# Shaping a nanobody against an acyl-CoA thioesterase

A tryptophan sits on a helix of the target, an acyl-CoA thioesterase from a Gemmatimonadota bacterium, with valines, a strand and several arginines nearby. What does such a surface ask of a nanobody? Every structure here is predicted, and every binding outcome is inferred from those structures rather than measured.

Target sequence: MGVAYHTHYLVWCEVARTDHMRRRGVTYRELEGQGLRLAVVEASVRYRQPARYDDLLSVRCWVREVASRRVVFGYAIDRPADGTLLATAQTALIALDGGHHMSSIPDVVRSRLGAVPDPVRL

Starting nanobody: QVQLVESVGGLVQPGDSLRLSCAASGPIFSNFPAAWFRQVPGKEREFVSHINYDGSTNYADSVEGRFTISRDSAKRTVYLQMNTLAPEDTAAYYCAAATFFAISSPEDWVRISWGQGTLVTVSS

The predicted pose of the binder on its target:
Amino acid sequence: MGVAYHTHYLVWCEVARTDHMRRRGVTYRELEGQGLRLAVVEASVRYRQPARYDDLLSVRCWVREVASRRVVFGYAIDRPADGTLLATAQTALIALDGGHHMSSIPDVVRSRLGAVPDPVRL
Amino acid sequence: QVQLVESVGGLVQPGDSLRLSCAASGPIFSNFPAAWFRQVPGKEREFVSHINYDGSTNYADSVEGRFTISRDSAKRTVYLQMNTLAPEDTAAYYCAAATFFAISSPEDWVRISWGQGTLVTVSS
């Protein structure tokens, strides 16, 4: 019985987060060109239902919180075949400069990431 | 609809190199995010490496410096170059790929498809 647990969900959360930001004009390459990097400082996953490794999965991503130095993303992992919510997750990211010190996220970048109420309970 | 076909793996000696490929067909972007996982029978499937749409990469600690993930976007193919193979690298290797869907809301989502797996055996 192949039961999928936490570690590969976070890989797919990162993929979904990166796409979410790209669609809003925020890319890691552009931030890096400004001497900034976003780093994950917290990550959590809540498992709701078991899943198989070969299940087709959907990962939804939204912004929960945007602050001057911190962005929090929420995720829902679903099985689209039957609509089952398999897991929820969140990640918190901070901006770091070239010396690995916490820095402010540029105002224009923060304005592109719109925080919304959670569509599902995390 | 997205289908992933891994190359044939192989039987190799410790210290050898092997390159796996994963060709994607169907409705998928040329710069699709992809990942490699591996599984030893009786154990959980573990992360090996991934490559994102922008070309950025990450590796599991156990393979960093030895394995390299890359993508040929024109061929919609992802590769895993495995150098300095050791018996502990013996596993079934699976590729996975993400496709993106636009929705008219503040949420975005991706769909994950898996290949069938290919066996790599490193023996003495």

Numbering runs sequentially along each chain, without an antibody scheme. Each candidate mutates the template, the best nanobody so far. Initially, the nanobody's CDR3 loop pairs backbone to backbone with target Leu57, Val59 and Cys61, while several of its side chains meet that tryptophan, Trp12.

## p.Glu107Ile

What happens when isoleucine replaces this CDR3 glutamate? The candidate ranks higher and becomes the template. Glu107 forms a salt bridge with target Arg60 and touches Pro119; Ile107 rests against both and adds target Trp62. Nonpolar packing apparently outweighs the lost charge pair.

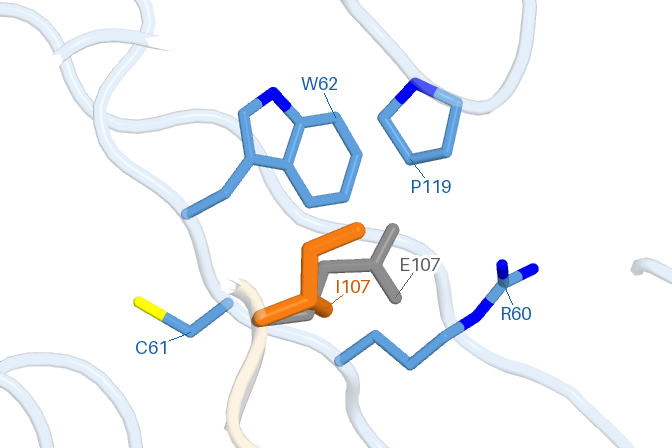
The p.Glu107Ile site with target Arg60, Trp62 and Pro119, showing the old side chain in gray, the new in orange and target residues in blue. In every panel, a dashed line is a polar contact in that particular model; some don't hold up in repeat predictions, and the text doesn't count them.

## p.Phe101Leu/p.Ile107Asp

How does CDR3 take leucine at 101 with aspartate at 107? Predicted affinity decreases sharply. Leu101 loses phenylalanine's contacts with target Val15 and Asp19, while Asp107 leaves target Trp62 and Pro119 and only grazes Arg60. This pair alone cannot tell us which loss matters.

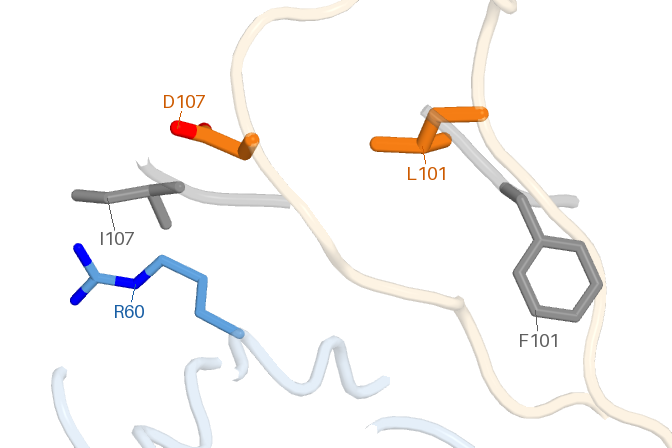
The p.Phe101Leu/p.Ile107Asp sites with target Arg60, the old binder overlaid on the new pose.

## p.Pro106Gly/p.Val110Ile

What about glycine at 106 and isoleucine at 110, both in CDR3? The pair is expected to enhance affinity and is carried forward. Ile110 keeps valine's contacts with target Ala16 and Val59 and also reaches Val15. Gly106 trades proline's packing against target Val116 for several glancing contacts. Fuller packing or a freer backbone could be responsible.

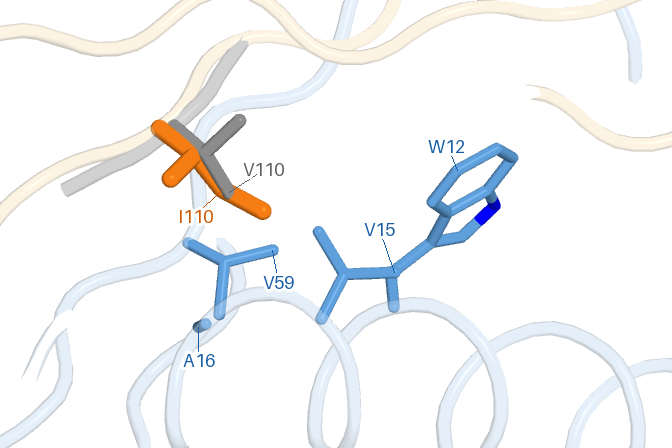
The p.Val110Ile site among target Trp12, Val15, Ala16 and Val59.

## p.Pro33Ala/p.Thr99Arg/p.Arg111Gln

Where does alanine in CDR1 lead, combined with arginine and glutamine in CDR3? Predicted affinity increases, and all three enter the template. Ala33 touches target Val15 as proline does, and neither residue at 99 has a lasting contact. Gln111 lies against target Leu56, whereas Arg111 meets Pro80. These modest shifts single out no cause.

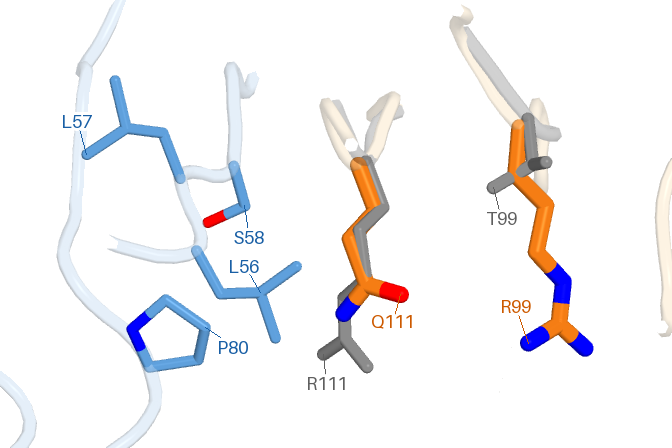
The p.Thr99Arg/p.Arg111Gln sites with target Leu56 and Pro80.

## p.Ala35Asp

What if this CDR1 alanine becomes aspartate? The candidate ranks far lower. Ala35 sits against target Trp12, and the variant cannot be placed reliably. Burying a carboxylate against that ring probably costs too much lost hydration.

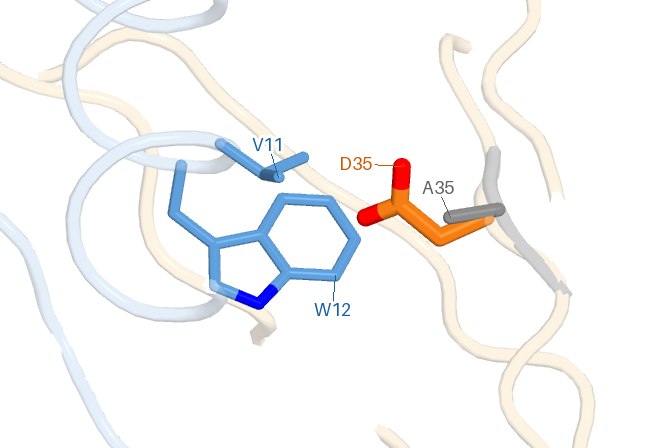
The p.Ala35Asp variant on the earlier pose, with target Val11 and Trp12.

## p.Ile112Phe

How does an aromatic ring fare late in CDR3? It is expected to reduce affinity. Phe112 retains isoleucine's contact with target Trp12 and backbone bond to Leu57, adding Val15 and Val59. However, binder Ile110 loses its packing against those same valines, suggesting that the ring crowds its neighbour.

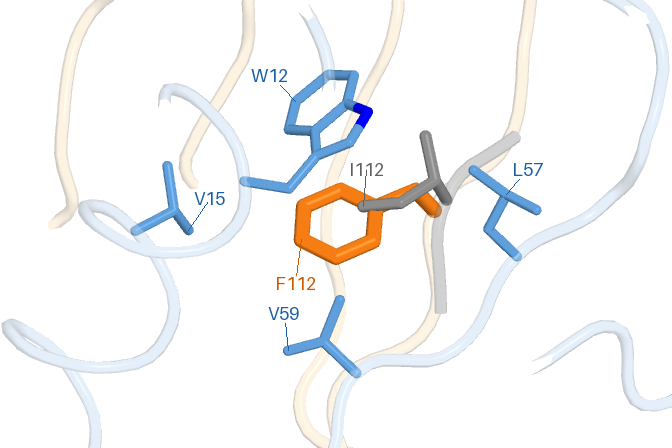
The p.Ile112Phe site with target Trp12, Val15, Leu57 and Val59.

## p.Phe100Met

And methionine for phenylalanine at CDR3 position 100? Predicted affinity is essentially unchanged, so the template stays. Phe100 touches target Asp19 and Arg23; Met100 keeps only Asp19. A new hydrogen bond from binder Phe101's backbone to target Arg23 may compensate.

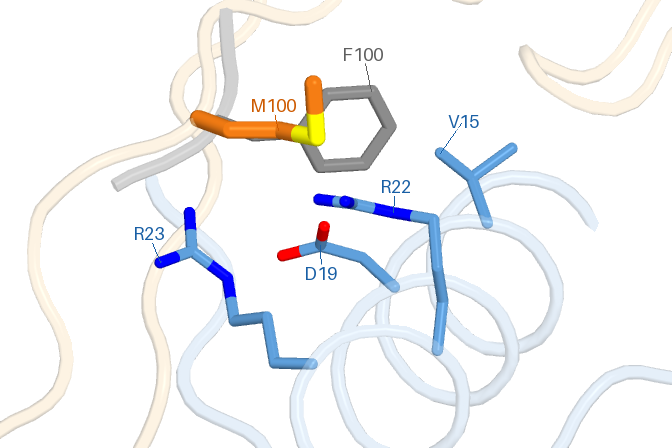
The p.Phe100Met site with target Asp19, Arg22 and Arg23.

## p.Ile107Asp/p.Asp108Tyr/p.Trp109Leu

What follows from rewriting three consecutive CDR3 residues? Predicted affinity decreases greatly. Tyr108 touches target Asp19 but gives up aspartate's salt bridge to Arg24, hydrogen bond to His20 and backbone pairing with Cys61. Asp107 loses target Trp62 and Pro119, and Leu109 loses target Arg60. Any of these losses could contribute.

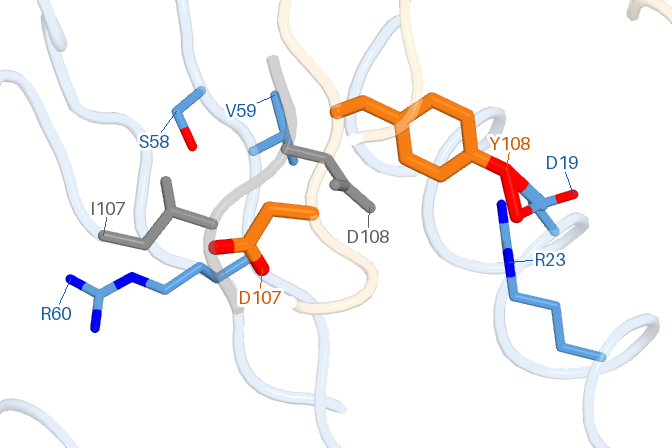
The p.Ile107Asp/p.Asp108Tyr sites with target Asp19 and Arg60, the old binder overlaid on the new pose.

## p.Ile110Gln

What does glutamine do at CDR3 position 110? It ranks far lower, with no dependable binding arrangement. Ile110 nestles among target Trp12, Val15, Ala16 and Val59, whose largely nonpolar side chains would probably leave an amide short of hydrogen bonds.

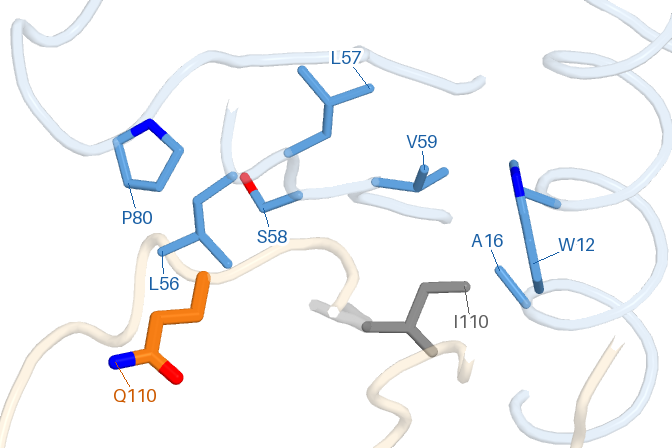
The p.Ile110Gln variant on the earlier pose, with target Trp12, Ala16 and Val59.

## p.Asn52Asp/p.Ile112Asn/p.Ser113Gly

How about aspartate in CDR2, with asparagine and glycine ending CDR3? Together they are expected to reduce affinity severely, and the pose becomes uncertain. In the template, Asn52 touches target Thr18, Ile112 covers target Trp12, and Ser113 brushes target Leu56. Losing hydrophobic cover is a plausible cause, though not an isolated one.

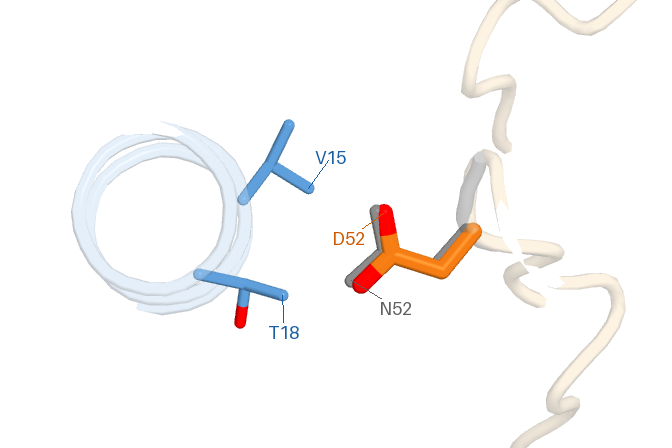
The p.Asn52Asp site on the earlier pose, with target Val15 and Thr18.

## p.Ala102Ser

What does a hydroxyl change at CDR3 position 102? The candidate ranks about the same and is not adopted. Alanine only skims target Arg23, and serine finds no consistent partner, so little seems to be at stake.

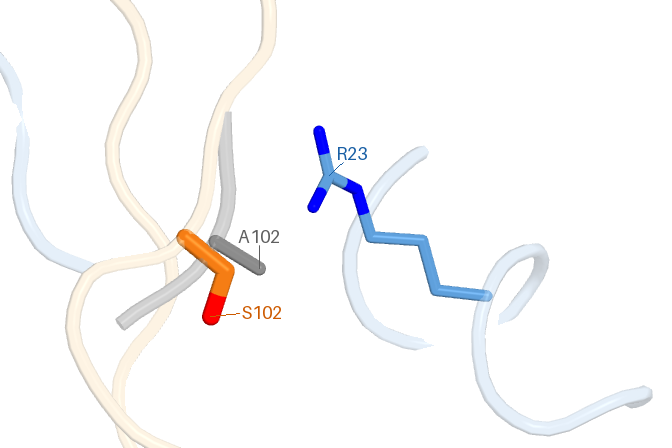
The p.Ala102Ser site with target Arg23.

## p.Phe100Tyr/p.Asp108Ser

What comes of tyrosine at 100 with serine at 108 in CDR3? Predicted affinity decreases steeply, and no trustworthy pose emerges. Serine cannot reproduce Asp108's salt bridge to target Arg24, which may explain this. Yet tyrosine also adds a hydroxyl to a ring that contacts target Asp19 and Arg23 in the template.

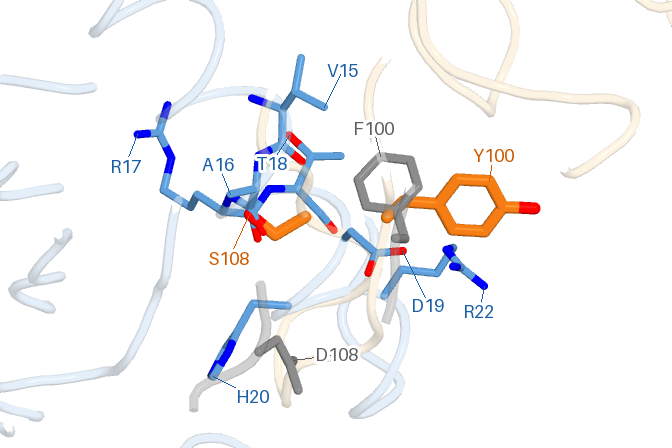
The p.Phe100Tyr/p.Asp108Ser variant on the earlier pose, with target Asp19, His20 and Arg22.

## p.Ala35Glu/p.Ala96Asp

What if alanines in CDR1 and CDR3 both turn acidic? The candidate ranks much lower. Both alanines lie against target Trp12, but the variant docks differently, with Asp96 bridging to target Arg23 and Glu35 grazing target Arg24. The original pose presumably cannot accommodate these charges.

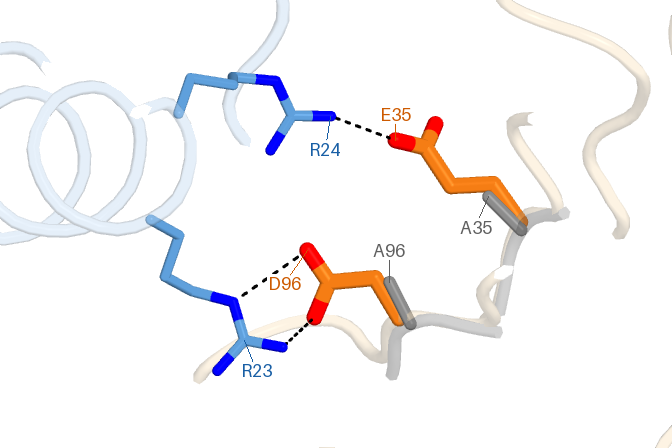
The p.Ala35Glu/p.Ala96Asp sites with target Arg23 and Arg24, the old binder overlaid on the new pose.

## p.Ala33Gln

How does glutamine fare at CDR1 position 33? It is expected to reduce affinity greatly. Alanine's contact with target Val15 disappears, as does binder Phe47's with target Val11. Since proline and alanine both touch Val15, this spot appears to suit compact, nonpolar residues.

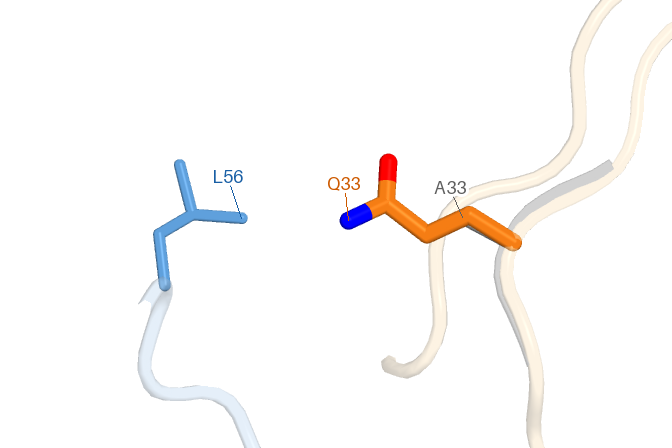
The p.Ala33Gln site with target Leu56, the old binder overlaid on the new pose.

## p.Phe100Tyr/p.Ala102Leu/p.Ile112Asp

What do tyrosine, leucine and aspartate do together in CDR3? The candidate ranks far lower, and its placement is unresolved. Template residues 100 and 102 lie by target Arg23, while Ile112 meets target Trp12. Charge beside that tryptophan is again a suspect, but the other mutations cannot be excluded.

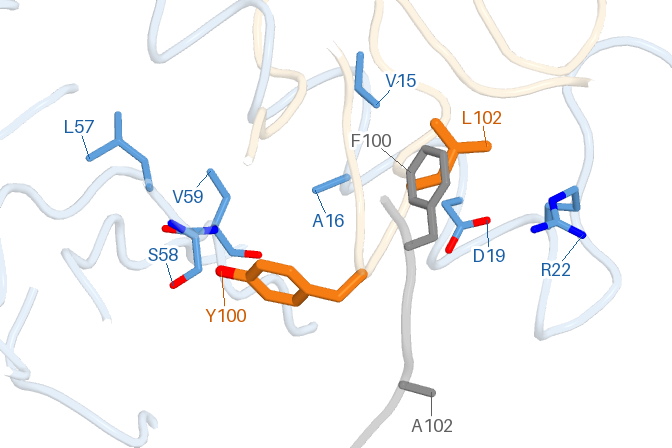
The p.Phe100Tyr/p.Ala102Leu sites on the earlier pose, with target Val15, Asp19 and Arg22.

## p.Phe101Leu

What does leucine at CDR3 position 101 do alone? Predicted affinity increases, making this the template. Phe101 by now only brushes target Arg23, and Leu101 has no persistent contact, so direct packing does not explain the gain. Elsewhere, binder Tyr53 shifts from target Thr18 to Val15 and Asp19. The result points to Asp107 as the liability in the earlier pair, although the template has since changed.

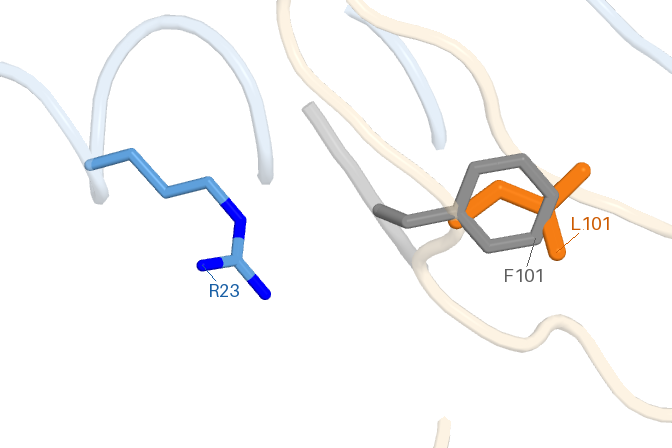
The p.Phe101Leu site with target Arg23.

## p.Gly106Arg

What happens when this CDR3 glycine becomes arginine? The candidate ranks lower and is set aside. Where glycine makes only light contacts, Arg106 leans on target Gly114 and Val116, but binder Ile107 loses target Trp62. The added bulk may pull its neighbour out of position.

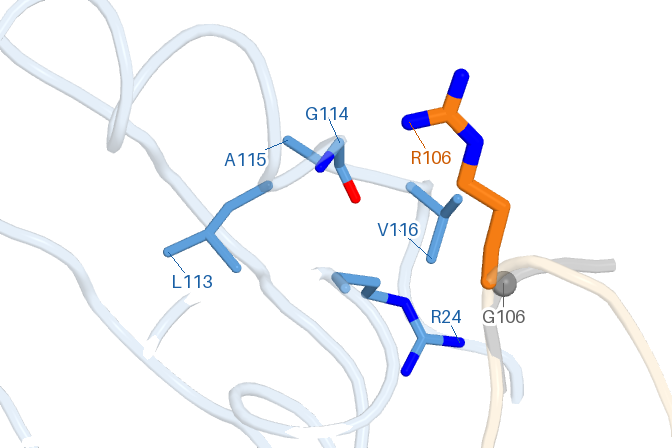
The p.Gly106Arg site with target Arg24, Gly114 and Val116.

## What does this target want?

The best design carries p.Pro33Ala/p.Thr99Arg/p.Phe101Leu/p.Pro106Gly/p.Glu107Ile/p.Val110Ile/p.Arg111Gln. It ranks far higher than the start, and its interface is confidently predicted.

Final nanobody: QVQLVESVGGLVQPGDSLRLSCAASGPIFSNFAAAWFRQVPGKEREFVSHINYDGSTNYADSVEGRFTISRDSAKRTVYLQMNTLAPEDTAAYYCAAARFLAISSGIDWIQISWGQGTLVTVSS

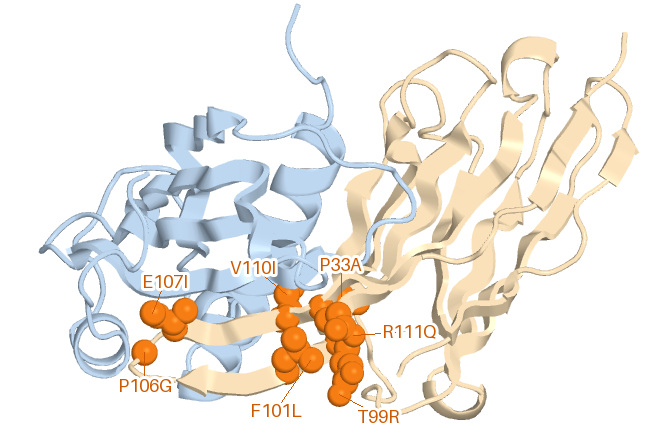
The final complex, with the target pale blue, the binder pale orange and side chains differing from the start as orange spheres.

The predictions favor nonpolar cover for target Trp12, Val15 and Ala16: small residues at binder positions 33, 35 and 96, and isoleucines at 110 and 112, whose backbones pair with the target strand. They also favor binder Ile107 against target Arg60, Trp62 and Pro119, and leucine at binder position 101. Binder Asp108, facing target His20 and Arg24, looks worth keeping, although it is only ever mutated alongside other residues.

They disfavor acidic or polar side chains in the hydrophobic patch, and extra bulk that disturbs a neighbour's packing, as binder Phe112 and Arg106 appear to do.